Researcher: We begin from an antibody Fv, a paired VH and VL, set against a Dabb family protein from Actinomycetes. Numbering runs straight along each chain as shown.
Target: MIKRVVLVRTDRPARIDDELARLAGLRGTVPCLRDIEVAADIGGRCLGYDRMFALSFGDAEDIAAWSDHPAHAPLRTTLLRDAELLVFEYRTPTIISQSDTKHLSY
Starting design: VH: QVQLQQSGAELVRPGTSVKMSCKAAGYTFTQHWMGWIKQRPGHGLEWIGDIHPGYGEINYNEKFKVKATLTADTSSVTAYMQLSSLTSEDSAIYYCTRILDTKENYWGQGTLVTVSA VL: DIVMTQSPSSLAMSVGQKVTLSCKSSQSLFDSLDGDTLLAWYQQKPGQSPKMLVYFASKRHSGVPDRFIGSGSGTDFTLTISSVQAEDLADYFCQQDYSIPVTFGAGTKLELK

Predicted structure:
């Protein structure tokens, strides 16, 4: 499983929040997105990147399908126009734990 | 097999309005942006705007915000563009397109508008 | 608005010659969200709608011959036709979809001589 975490800094929070709410409303309706998470920072230590969304994909084919999905282009356009982004993409389980892929009985 | 079928050529007088259509087939109309492009000889291609029939959202190029009105009818699976207060500068070929994300390659055949006194 | 500048404005070539078309954008077209460069190349033959040749600066669209090669990054892009064929007589446009308004280059007219 692949997870993309996007941290968002913006001078136009109302526009960004409208788009993030629209994204959150897609949860469970887009086959290539196994999960959608949207959040705001509570710690105040994010260097102004105080919005976050995370998308969970089954594999790289799901990422390609998301790129072709009609909800993708409006989200991308708004983010690139109205925000600064930090994008972190990783394979689950975590990079800190060498996942024991030898789970033979589960 | 996405298909975009545009309405026929228009010969119109200055100061009037014209409304052209773009009938879509082969995809879910309400899930994709429909764009409109103007082409004049010597002026290249100009993006007029786009409409999302599902969200009801519209983006206009500021150059065309007063000139063009974009609408869509989901029951007939058709996008429309109306041009108002026509002048000779509006004489052009107008395309409906799906080219959002620079990965899509679907264009209507074009509607020729000729504005003549 | 992102200005797209193409050169040359026209070019006359013989069949089999290598052609290189230039497109420059007034700002970077790199999409940091998806990791793609949002530049496309189109071919338009007389009396026809434009046809995409290349997307994401370098990816050949389905059915496009191998002689069409897109390259470049940031603000500087090229379309190369490695061995021009008679059927390549057309206008060629670059296009950005990084931001609205979507903008096109003025085009390069390719003529065969």
């Amino acid at each position: 499983m692949i997870k993309r975490v996007v941290l968002v800094r913006t001078d136009r929070p109302a526009r960004i929040d409208d788009e993030l709410a629209r994204l959150a409303g897609l949860r469970g309706t887009v086959p290539c997105l196994r999960d959608i998470e949207v959040a705001a920072d509570i710690g105040g230590r994010c260097l102004g990147y105080d919005r976050m969304f995370a998308l969970s994909f089954g594999d790289a084919e799901d990422i390609a399908a998301w790129s072709d999905h009609p909800a993708h282009a409006p989200l991308r356009t708004t983010l690139l126009r109205d925000a600064e982004l930090l994008v972190f993409e990783y394979r689950t389980p975590t990079i800190i734990s060498q996942s024991d892929t030898k789970h033979l009985s589960y | 097999q996405v298909q975009l079928q545009q309405s026929g050529a228009e010969l119109v007088r200055p100061g009037t309005s014209v409304k052209m259509s773009c009938k879509a087939a082969g995809y879910t109309f309400t899930q994709h942006w429909m764009g409109w492009i103007k082409q004049r000889p010597g002026h290249g291609l100009e993006w007029i705007g786009d409409i999302h029939p599902g969200y009801g959202e519209i983006n206009y190029n500021e150059k065309f915000k007063v000139k063009a009105t974009l609408t869509a009818d989901t029951s007939s699976v058709t996008a429309y563009m109306q041009l108002s207060s026509l002048t000779s500068e509006d004489s052009a070929i107008y395309y409906c397109t799906r080219i959002l994300d620079t990965k899509e390659n679907y264009w209507g055949q074009g509607t020729l508008v000729t504005v003549s006194a | 608005d992102i200005v797209m500048t193409q050169s040359p404005s026209s070019l006359a070539m013989s069949v089999g010659q290598k052609v290189t078309l230039s497109c420059k954008s007034s700002q970077s077209l790199f999409d940091s969200l998806d990791g793609d460069t949002l530049l496309a190349w189109y071919q338009q033959k007389p009396g026809q709608s434009p046809k995409m040749l290349v997307y994401f600066a370098s990816k050949r669209h389905s059915g496009v011959p191998d002689r069409f090669i897109g390259s470049g990054s940031g603000t500087d892009f090229t379309l190369t036709i490695s061995s021009v064929q008679a059927e390549d007589l057309a206008d060629y446009f670059c296009q950005q979809d990084y931001s609205i308004p979507v903008t096109f280059g003025a085009g390069t007219k390719l003529e065969l001589k």
How does the starting design sit?

Modeller: In the model, both chains lie across the target's helices and the edges of its strands. VH Gln31 and His32 touch the target's Pro70, Tyr55 lies on its Arg22, Asp101 forms a salt bridge with Arg76, and Lys103 pairs with Asp68. On VL, Leu33 sits among the target's Val6, Leu79, Leu85 and Arg76. VL Asp34 pairs with the target's Arg4 and hydrogen-bonds to His72, while VL Asp97 reaches Arg76 through its backbone. All of this, structures and rankings alike, is computed: the verdicts reflect how good an interface is predicted to be, and no experiment stands behind them.

Researcher: The starting design is the working design for now. After VH Asp101Trp in CDR-H3 and VL Leu33Tyr in CDR-L1, how well does this binder bind?

Modeller: Probably about as well as before, on the predictions, so the working design stays. VH Trp101 loses Asp101's salt bridge with the target's Arg76 and finds no steady contact. VL Tyr33 keeps Leu33's neighbours and adds the target's Phe53 and a hydrogen bond to Trp66. The whole pose shifts, and VH Lys103 loses Asp68 while VH His32 and Trp33 pick it up. My inference is that these gains and losses roughly cancel.

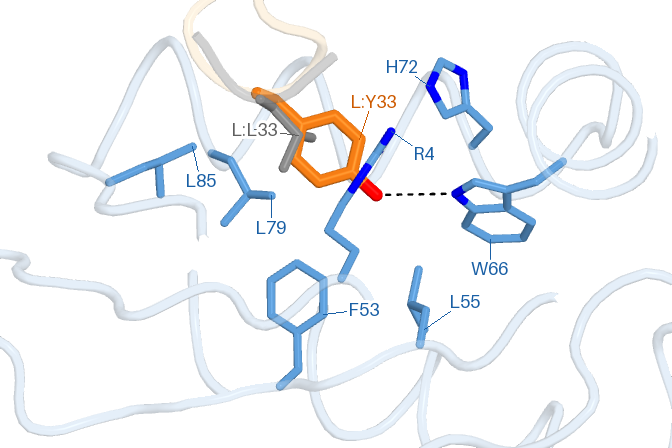
VL Leu33Tyr near the target's Phe53, Trp66, Leu79 and Leu85, with the old side chain in gray, the new one in orange and the target's residues in blue. In every panel, a dashed line is a polar contact in that particular model; some don't hold up in repeat predictions, and the text doesn't count them.

Researcher: Next, three mutations on the same working design: VH Gln31Asp and Trp33Tyr in CDR-H1, and VL Ser32Ile in CDR-L1. Better, worse or tie?

Modeller: Better, as predicted, and this mutant becomes the working design. VH Asp31 still touches the target's Pro70, as Gln31 did. VH Tyr33 rests on Pro74, where Trp33 made only marginal contact. VL Ile32 settles against the target's Leu85, which Ser32 hardly reached. A greasy side chain suits a leucine better than a small polar one, so that is a plausible contributor, but the three mutations come together and none can claim the credit.

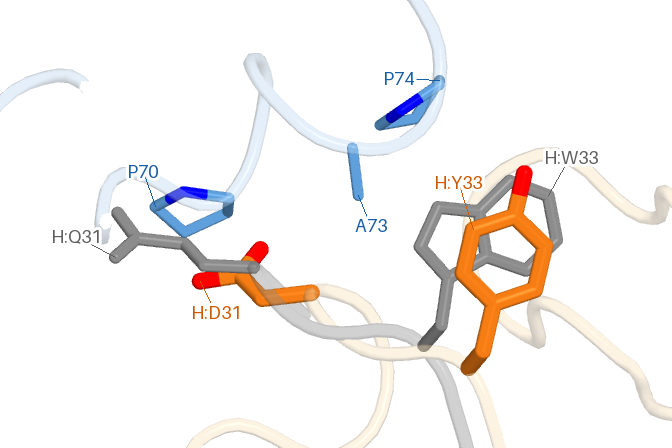
VH Trp33Tyr and Gln31Asp beside the target's Pro70, Ala73 and Pro74.

Researcher: Will VH Tyr55Asn in CDR-H2, with VL Leu33Ile and Asp34Ala in CDR-L1, let the binder engage the target more strongly?

Modeller: No, far less strongly, according to the model, so the working design is unchanged. Before the mutations, VH Tyr55 covers the target's Arg22 and Pro74, VL Leu33 sits among Val6, Leu79 and Leu85, and VL Asp34 holds Arg4 and His72. Afterwards the predicted placement is too uncertain to read any contacts from. Ala34 certainly has no charge to offer Arg4, but the model can't say which of the three changes does the damage.

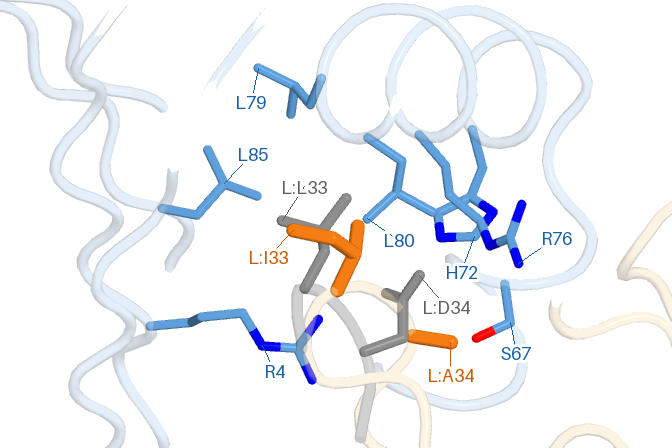
VL Leu33Ile and Asp34Ala near the target's Arg4, His72, Leu79 and Leu85.

Researcher: Now VH Leu100Val in CDR-H3 and VL Asp36Asn in CDR-L1. What is your best estimate: does the pair strengthen, weaken or preserve binding?

Modeller: It weakens binding, by this computed estimate, and the working design stays. Neither position has a steady target contact before or after. The differences appear elsewhere: VH Asp31 leaves the target's Pro70, VH Tyr33 leaves Pro74, and VH Lys103 loses its salt bridge with Asp68, while VH Tyr55 gains Pro70. Why two residues without contacts of their own should matter is not something the contacts explain.

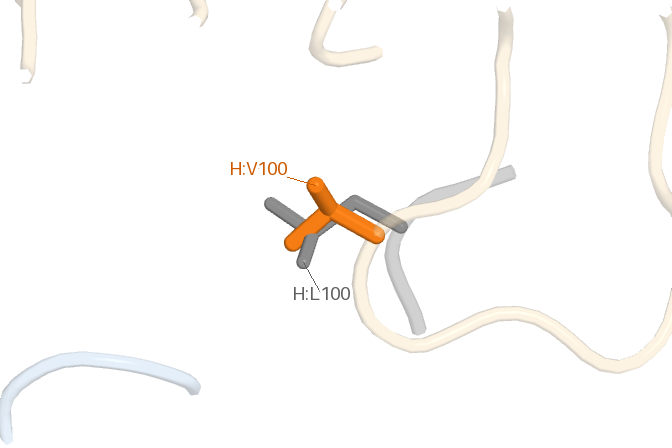
VH Leu100Val, with the old binder laid onto the new pose and no target residue close enough to be drawn.

Researcher: After VL Leu33Phe in CDR-L1 and VL Asp97Glu in CDR-L3, how well does this binder bind?

Modeller: Probably less well than before, the model suggests, so nothing is carried forward. VL Phe33 keeps all of Leu33's neighbours and adds the target's Phe53 and Leu75, plus a backbone hydrogen bond to Arg4. VL Glu97, though, loses both the salt bridge and the backbone hydrogen bond that Asp97 makes with Arg76. The charge is the same but the side chain is longer, and I infer that the extra length may not suit this spot. Phe33 could also share the blame.

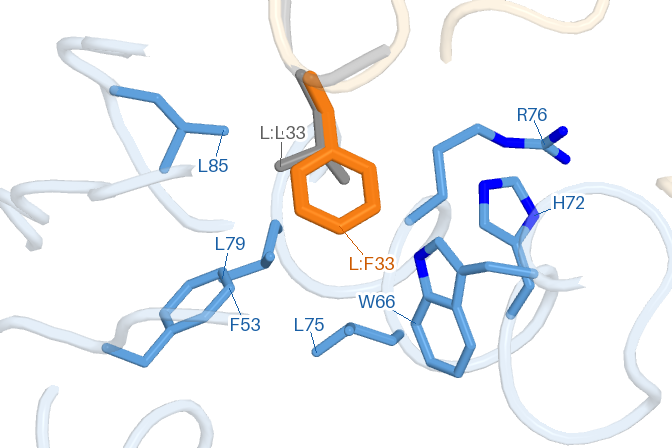
VL Leu33Phe among the target's Phe53, Leu75, Leu79 and Leu85.

Researcher: Tag this mutant, please: VH Lys103Asp in CDR-H3 with VL Tyr98Gly in CDR-L3.

Modeller: Tie, as predicted; the working design holds its place. VH Lys103 pairs with the target's Asp68, and Asp103 makes no steady contact, as expected when an acid replaces a base opposite another acid. VL Gly98 gives up Tyr98's contact with Leu80. The pose shifts, however, and VH Asp50 gains a salt bridge with the target's Arg81, while VH His32 reaches Pro70 and VH Tyr33 reaches Thr77. Those gains may offset the losses.

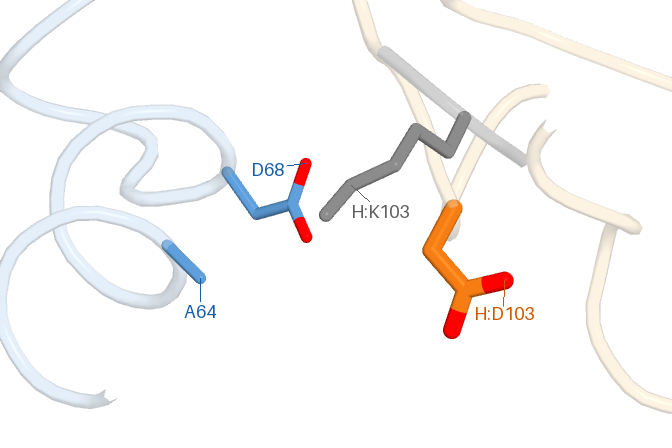
VH Lys103Asp near the target's Ala64 and Asp68.

Researcher: Will VH His32Tyr in CDR-H1, again with VL Tyr98Gly, let the binder engage the target more strongly?

Modeller: Yes, more strongly, by prediction, and this mutant is the new working design. VH His32 has no steady contact in the previous working design; Tyr32 lies on the target's Pro70, and an aromatic ring against a proline is a favourable pairing. VL Gly98 keeps only a trace of Tyr98's contact with Leu80, and VL Asp31 drifts from Arg76 and Leu80. On VH, Tyr33 gains Thr77 and Asn59 gains a hydrogen bond to Arg81. Tyr32 looks the likelier helper, but the two mutations are not separated.

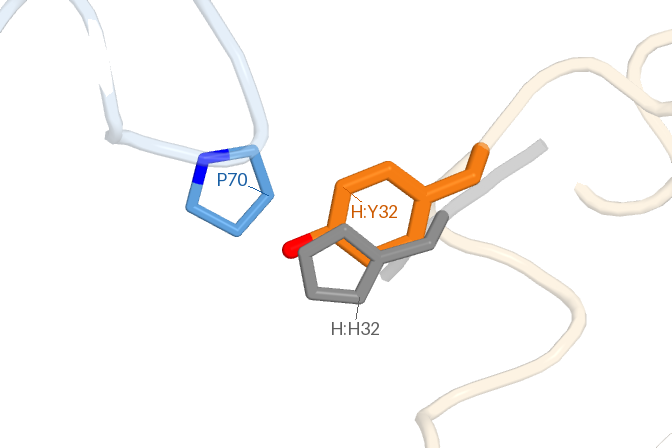
VH His32Tyr facing the target's Pro70.

Researcher: On that new working design, do VH Leu100Ile and VL Leu33Phe strengthen, weaken or preserve binding?

Modeller: They weaken it, by this modelled estimate, so both are dropped. VH Leu100 only grazes the target's Ala73, and Ile100 has no steady contact. VL Phe33 gains His72 and Leu75 but loses Val6, and VH Tyr32 comes off Pro70. One inference is that the bulkier ring at VL 33 fits less well than leucine, though VH Leu100Ile may contribute.

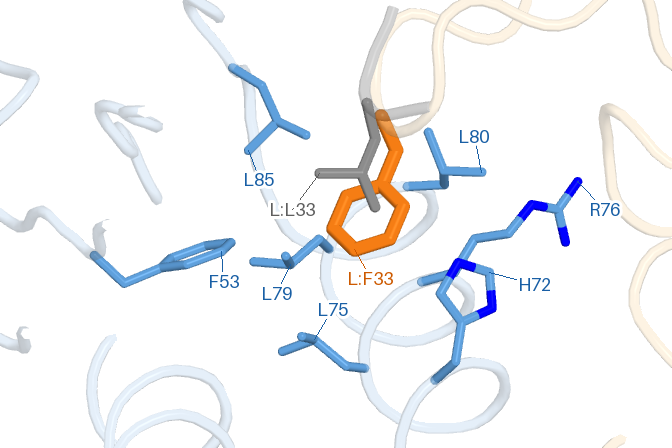
VL Leu33Phe near the target's His72, Leu75, Leu79 and Leu85.

Researcher: After VH Ile99Leu in CDR-H3 and VL Asp34Glu in CDR-L1, how well does this binder bind?

Modeller: Probably less well than before, on the computed ranking, and the working design remains. VL Glu34 keeps Asp34's salt bridge with the target's Arg4 and its hydrogen bond to His72, and even adds contact with His72 and Arg76. VH 99 has no steady contact either way. The one listed loss is VH Tyr32 leaving Pro70. The local contacts at VL 34 look richer, so they don't account for the result.

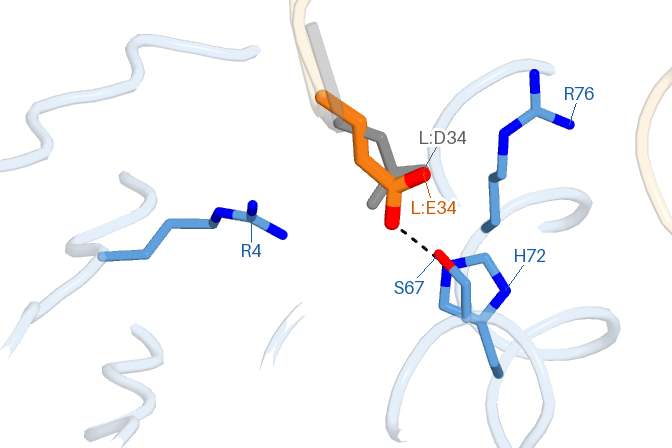
VL Asp34Glu beside the target's Arg4, His72 and Arg76.

Researcher: Three together: VH Tyr55Lys in CDR-H2, VL Ile32Trp in CDR-L1 and VL Ile100Gln in CDR-L3. Better, worse or tie?

Modeller: Worse, the predictions say, so none is kept. VH Lys55 gains a salt bridge with the target's Glu19 and still touches Arg22 and Pro74, but it brings a positive charge close to Arg22. VL Trp32 gives up Ile32's contact with Leu85 and only skims Val87. VL Gln100 stays on Arg81 as Ile100 did. Like charges at Arg22 may cost something, though the lost leucine contact is just as fair a suspect.

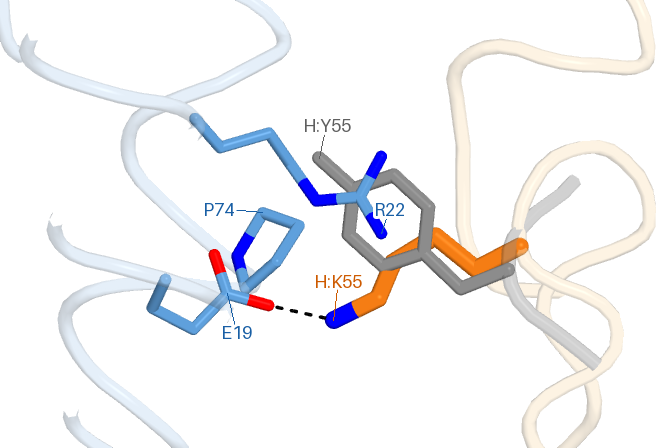
VH Tyr55Lys near the target's Glu19, Arg22 and Pro74.

Researcher: Will VH Tyr33Glu in CDR-H1 with VH Asn59Tyr in CDR-H2 let the binder engage the target more strongly?

Modeller: No, less strongly, in the model's view, and the working design stands. VH Glu33 loses Tyr33's contact with the target's Pro74 and nearly all of that with Thr77. VH Tyr59 swaps Asn59's hydrogen bond to Arg81 for ones to Arg15 and Asp82, while resting on both arginines. VH His52 picks up Pro74. I infer that a charged acid is a poor replacement for an aromatic ring against proline, although Asn59Tyr is not cleared.

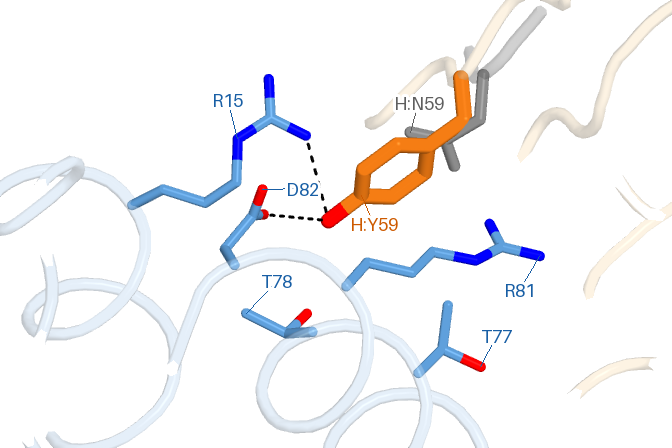
VH Asn59Tyr near the target's Arg15, Arg81 and Asp82.

Researcher: What is the best estimate for VH Asp50Arg in CDR-H2 plus VH Lys103Ile in CDR-H3: stronger, weaker or preserved?

Modeller: Weaker, by this predicted estimate, so the working design is untouched. VH Asp50 forms a salt bridge with the target's Arg81; Arg50 hydrogen-bonds to Thr77 instead. VH Ile103 loses Lys103's hold on Asp68. VH Tyr32, Tyr33 and Glu57 also lose contacts, with Pro70, Thr77 and Arg15 respectively. The likely reason is charge: both mutations remove a side chain that complements a charged target residue.

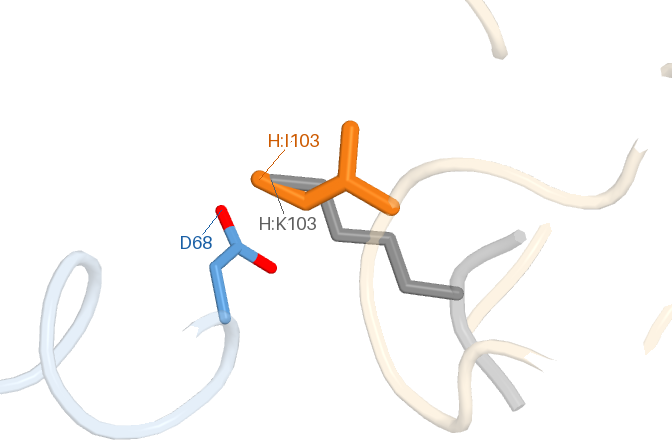
VH Lys103Ile next to the target's Asp68.

Researcher: After VH Tyr33Phe in CDR-H1, VL Asp34Ser in CDR-L1 and VL Asp97Asn in CDR-L3, how well does this binder bind?

Modeller: Probably about as well as before, as computed, so there is no change to carry forward. VH Phe33 stays on the target's Thr77 but leaves Pro74. VL Ser34 loses the salt bridge with Arg4 and the hydrogen bond to His72. VL Asn97 makes a backbone hydrogen bond to Arg76. Elsewhere, VH Tyr55 gains a hydrogen bond to Glu19 and VH Asp101 gains His72 and the backbone of Ala73, while VH Asn59 loses its hydrogen bond to Arg81. The new polar contacts may make up for what Asp34 gave.

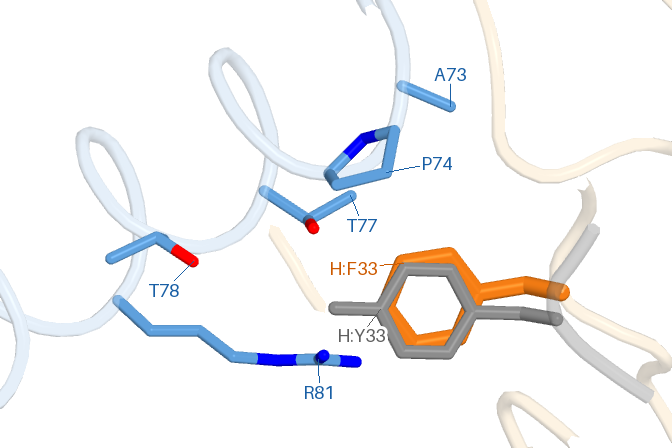
VH Tyr33Phe near the target's Pro74, Thr77 and Arg81.

Researcher: Tag this one: VH Asn59Tyr in CDR-H2 with VL Leu33Arg and Asp34Tyr in CDR-L1.

Modeller: Much worse, as predicted, and the working design stays. The new placement is again too uncertain to yield contacts. What is at stake is clear from the old ones: VL Leu33 among the target's Val6, Leu79, Leu85 and Arg76, VL Asp34 on Arg4 and His72, and VH Asn59 on Arg81. An arginine at VL 33 would put a positive charge among greasy residues and near Arg76, a likely problem, but the three mutations can't be told apart.

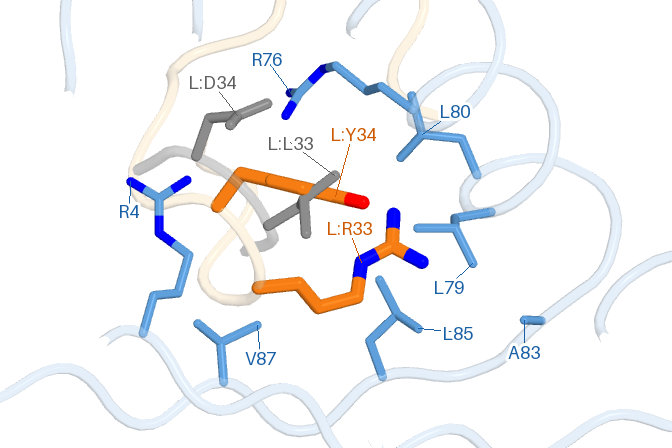
VL Leu33Arg and Asp34Tyr near the target's Arg4, Arg76, Leu79 and Leu85.

Researcher: Will VL Asp31Glu in CDR-L1 and VL Phe56Tyr in CDR-L2 let the binder engage the target more strongly?

Modeller: Yes, more strongly, the model predicts, and this mutant becomes the working design. VL Asp31 only brushes the target's Arg76 and Leu80; Glu31 rests on both and forms a salt bridge with Arg76. VL Phe56 has no steady contact, whereas Tyr56 hydrogen-bonds to Arg76. VL Asp34 and Asp36 also gain salt bridges with that arginine. More negative and polar groups around one positive charge is a sensible reason, shared between the two mutations.

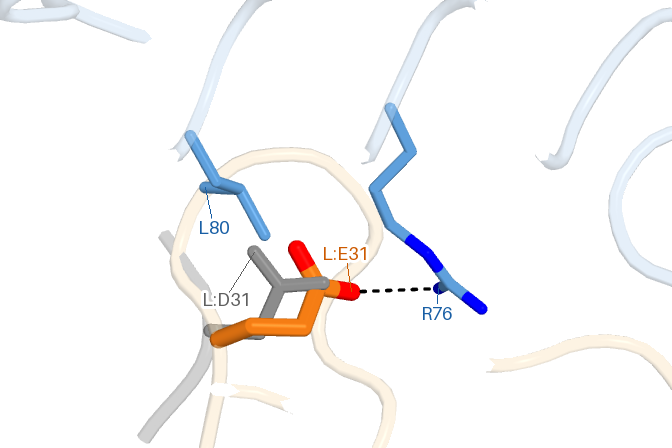
VL Asp31Glu beside the target's Arg76 and Leu80.

Researcher: Which design is the best overall, and how does it compare with the start?

Modeller: This last mutant. It ranks far better than the starting design by prediction, and its modelled interface carries moderate confidence. It differs by VH Gln31Asp, His32Tyr and Trp33Tyr, and VL Asp31Glu, Ser32Ile, Phe56Tyr and Tyr98Gly.
Final design: VH: QVQLQQSGAELVRPGTSVKMSCKAAGYTFTDYYMGWIKQRPGHGLEWIGDIHPGYGEINYNEKFKVKATLTADTSSVTAYMQLSSLTSEDSAIYYCTRILDTKENYWGQGTLVTVSA VL: DIVMTQSPSSLAMSVGQKVTLSCKSSQSLFEILDGDTLLAWYQQKPGQSPKMLVYYASKRHSGVPDRFIGSGSGTDFTLTISSVQAEDLADYFCQQDGSIPVTFGAGTKLELK

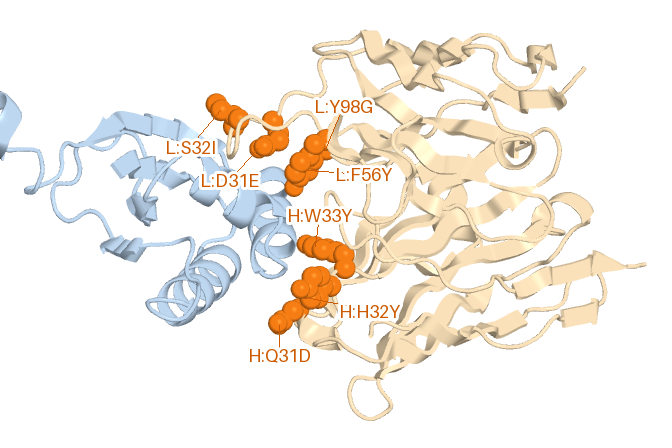
The whole final complex, with the target in pale blue, the binder in pale orange, and the side chains that differ from the start as orange spheres.

Researcher: So what does this target want from a binder?

Modeller: The predictions favor four things.

First, acids and polar groups around the target's Arg76. VL Glu31, Asp34, Asp36 and Tyr56 and VH Asp101 all meet it in the final model. VL Asp34 also holds Arg4 and His72, but its importance is unsettled: Ser sits in a tied mutant, Glu in a worse one, and Ala and Tyr in much worse ones.

Second, a leucine at VL 33 for the target's Val6, Leu79 and Leu85. Tyr there ties, Phe appears in two worse mutants, and Ile and Arg in much worse ones, always with partners. Next door at VL 32, Ile is favored over Trp, which loses Leu85.

Third, aromatic side chains in CDR-H1 near the target's Pro70, Pro74 and Thr77. Tyr at VH 32 and 33 arrives in improved mutants; Phe at 33 ties, and Glu does worse.

Fourth, matched charges at the VH edge: Asp50 for the target's Arg81, Glu57 for Arg15 and Lys103 for Asp68. Lys103 is not strictly required, since Asp there ties when the pose shifts.

As for what to avoid, be wary of positive charge near the target's arginines, and of replacing VH Tyr55, since both Asn and Lys appear in weaker mutants. Leave VH Leu100 alone too: Val and Ile both come with worse predictions, for reasons the contacts don't show. Most mutations were tried in company, so these are leanings, not proofs.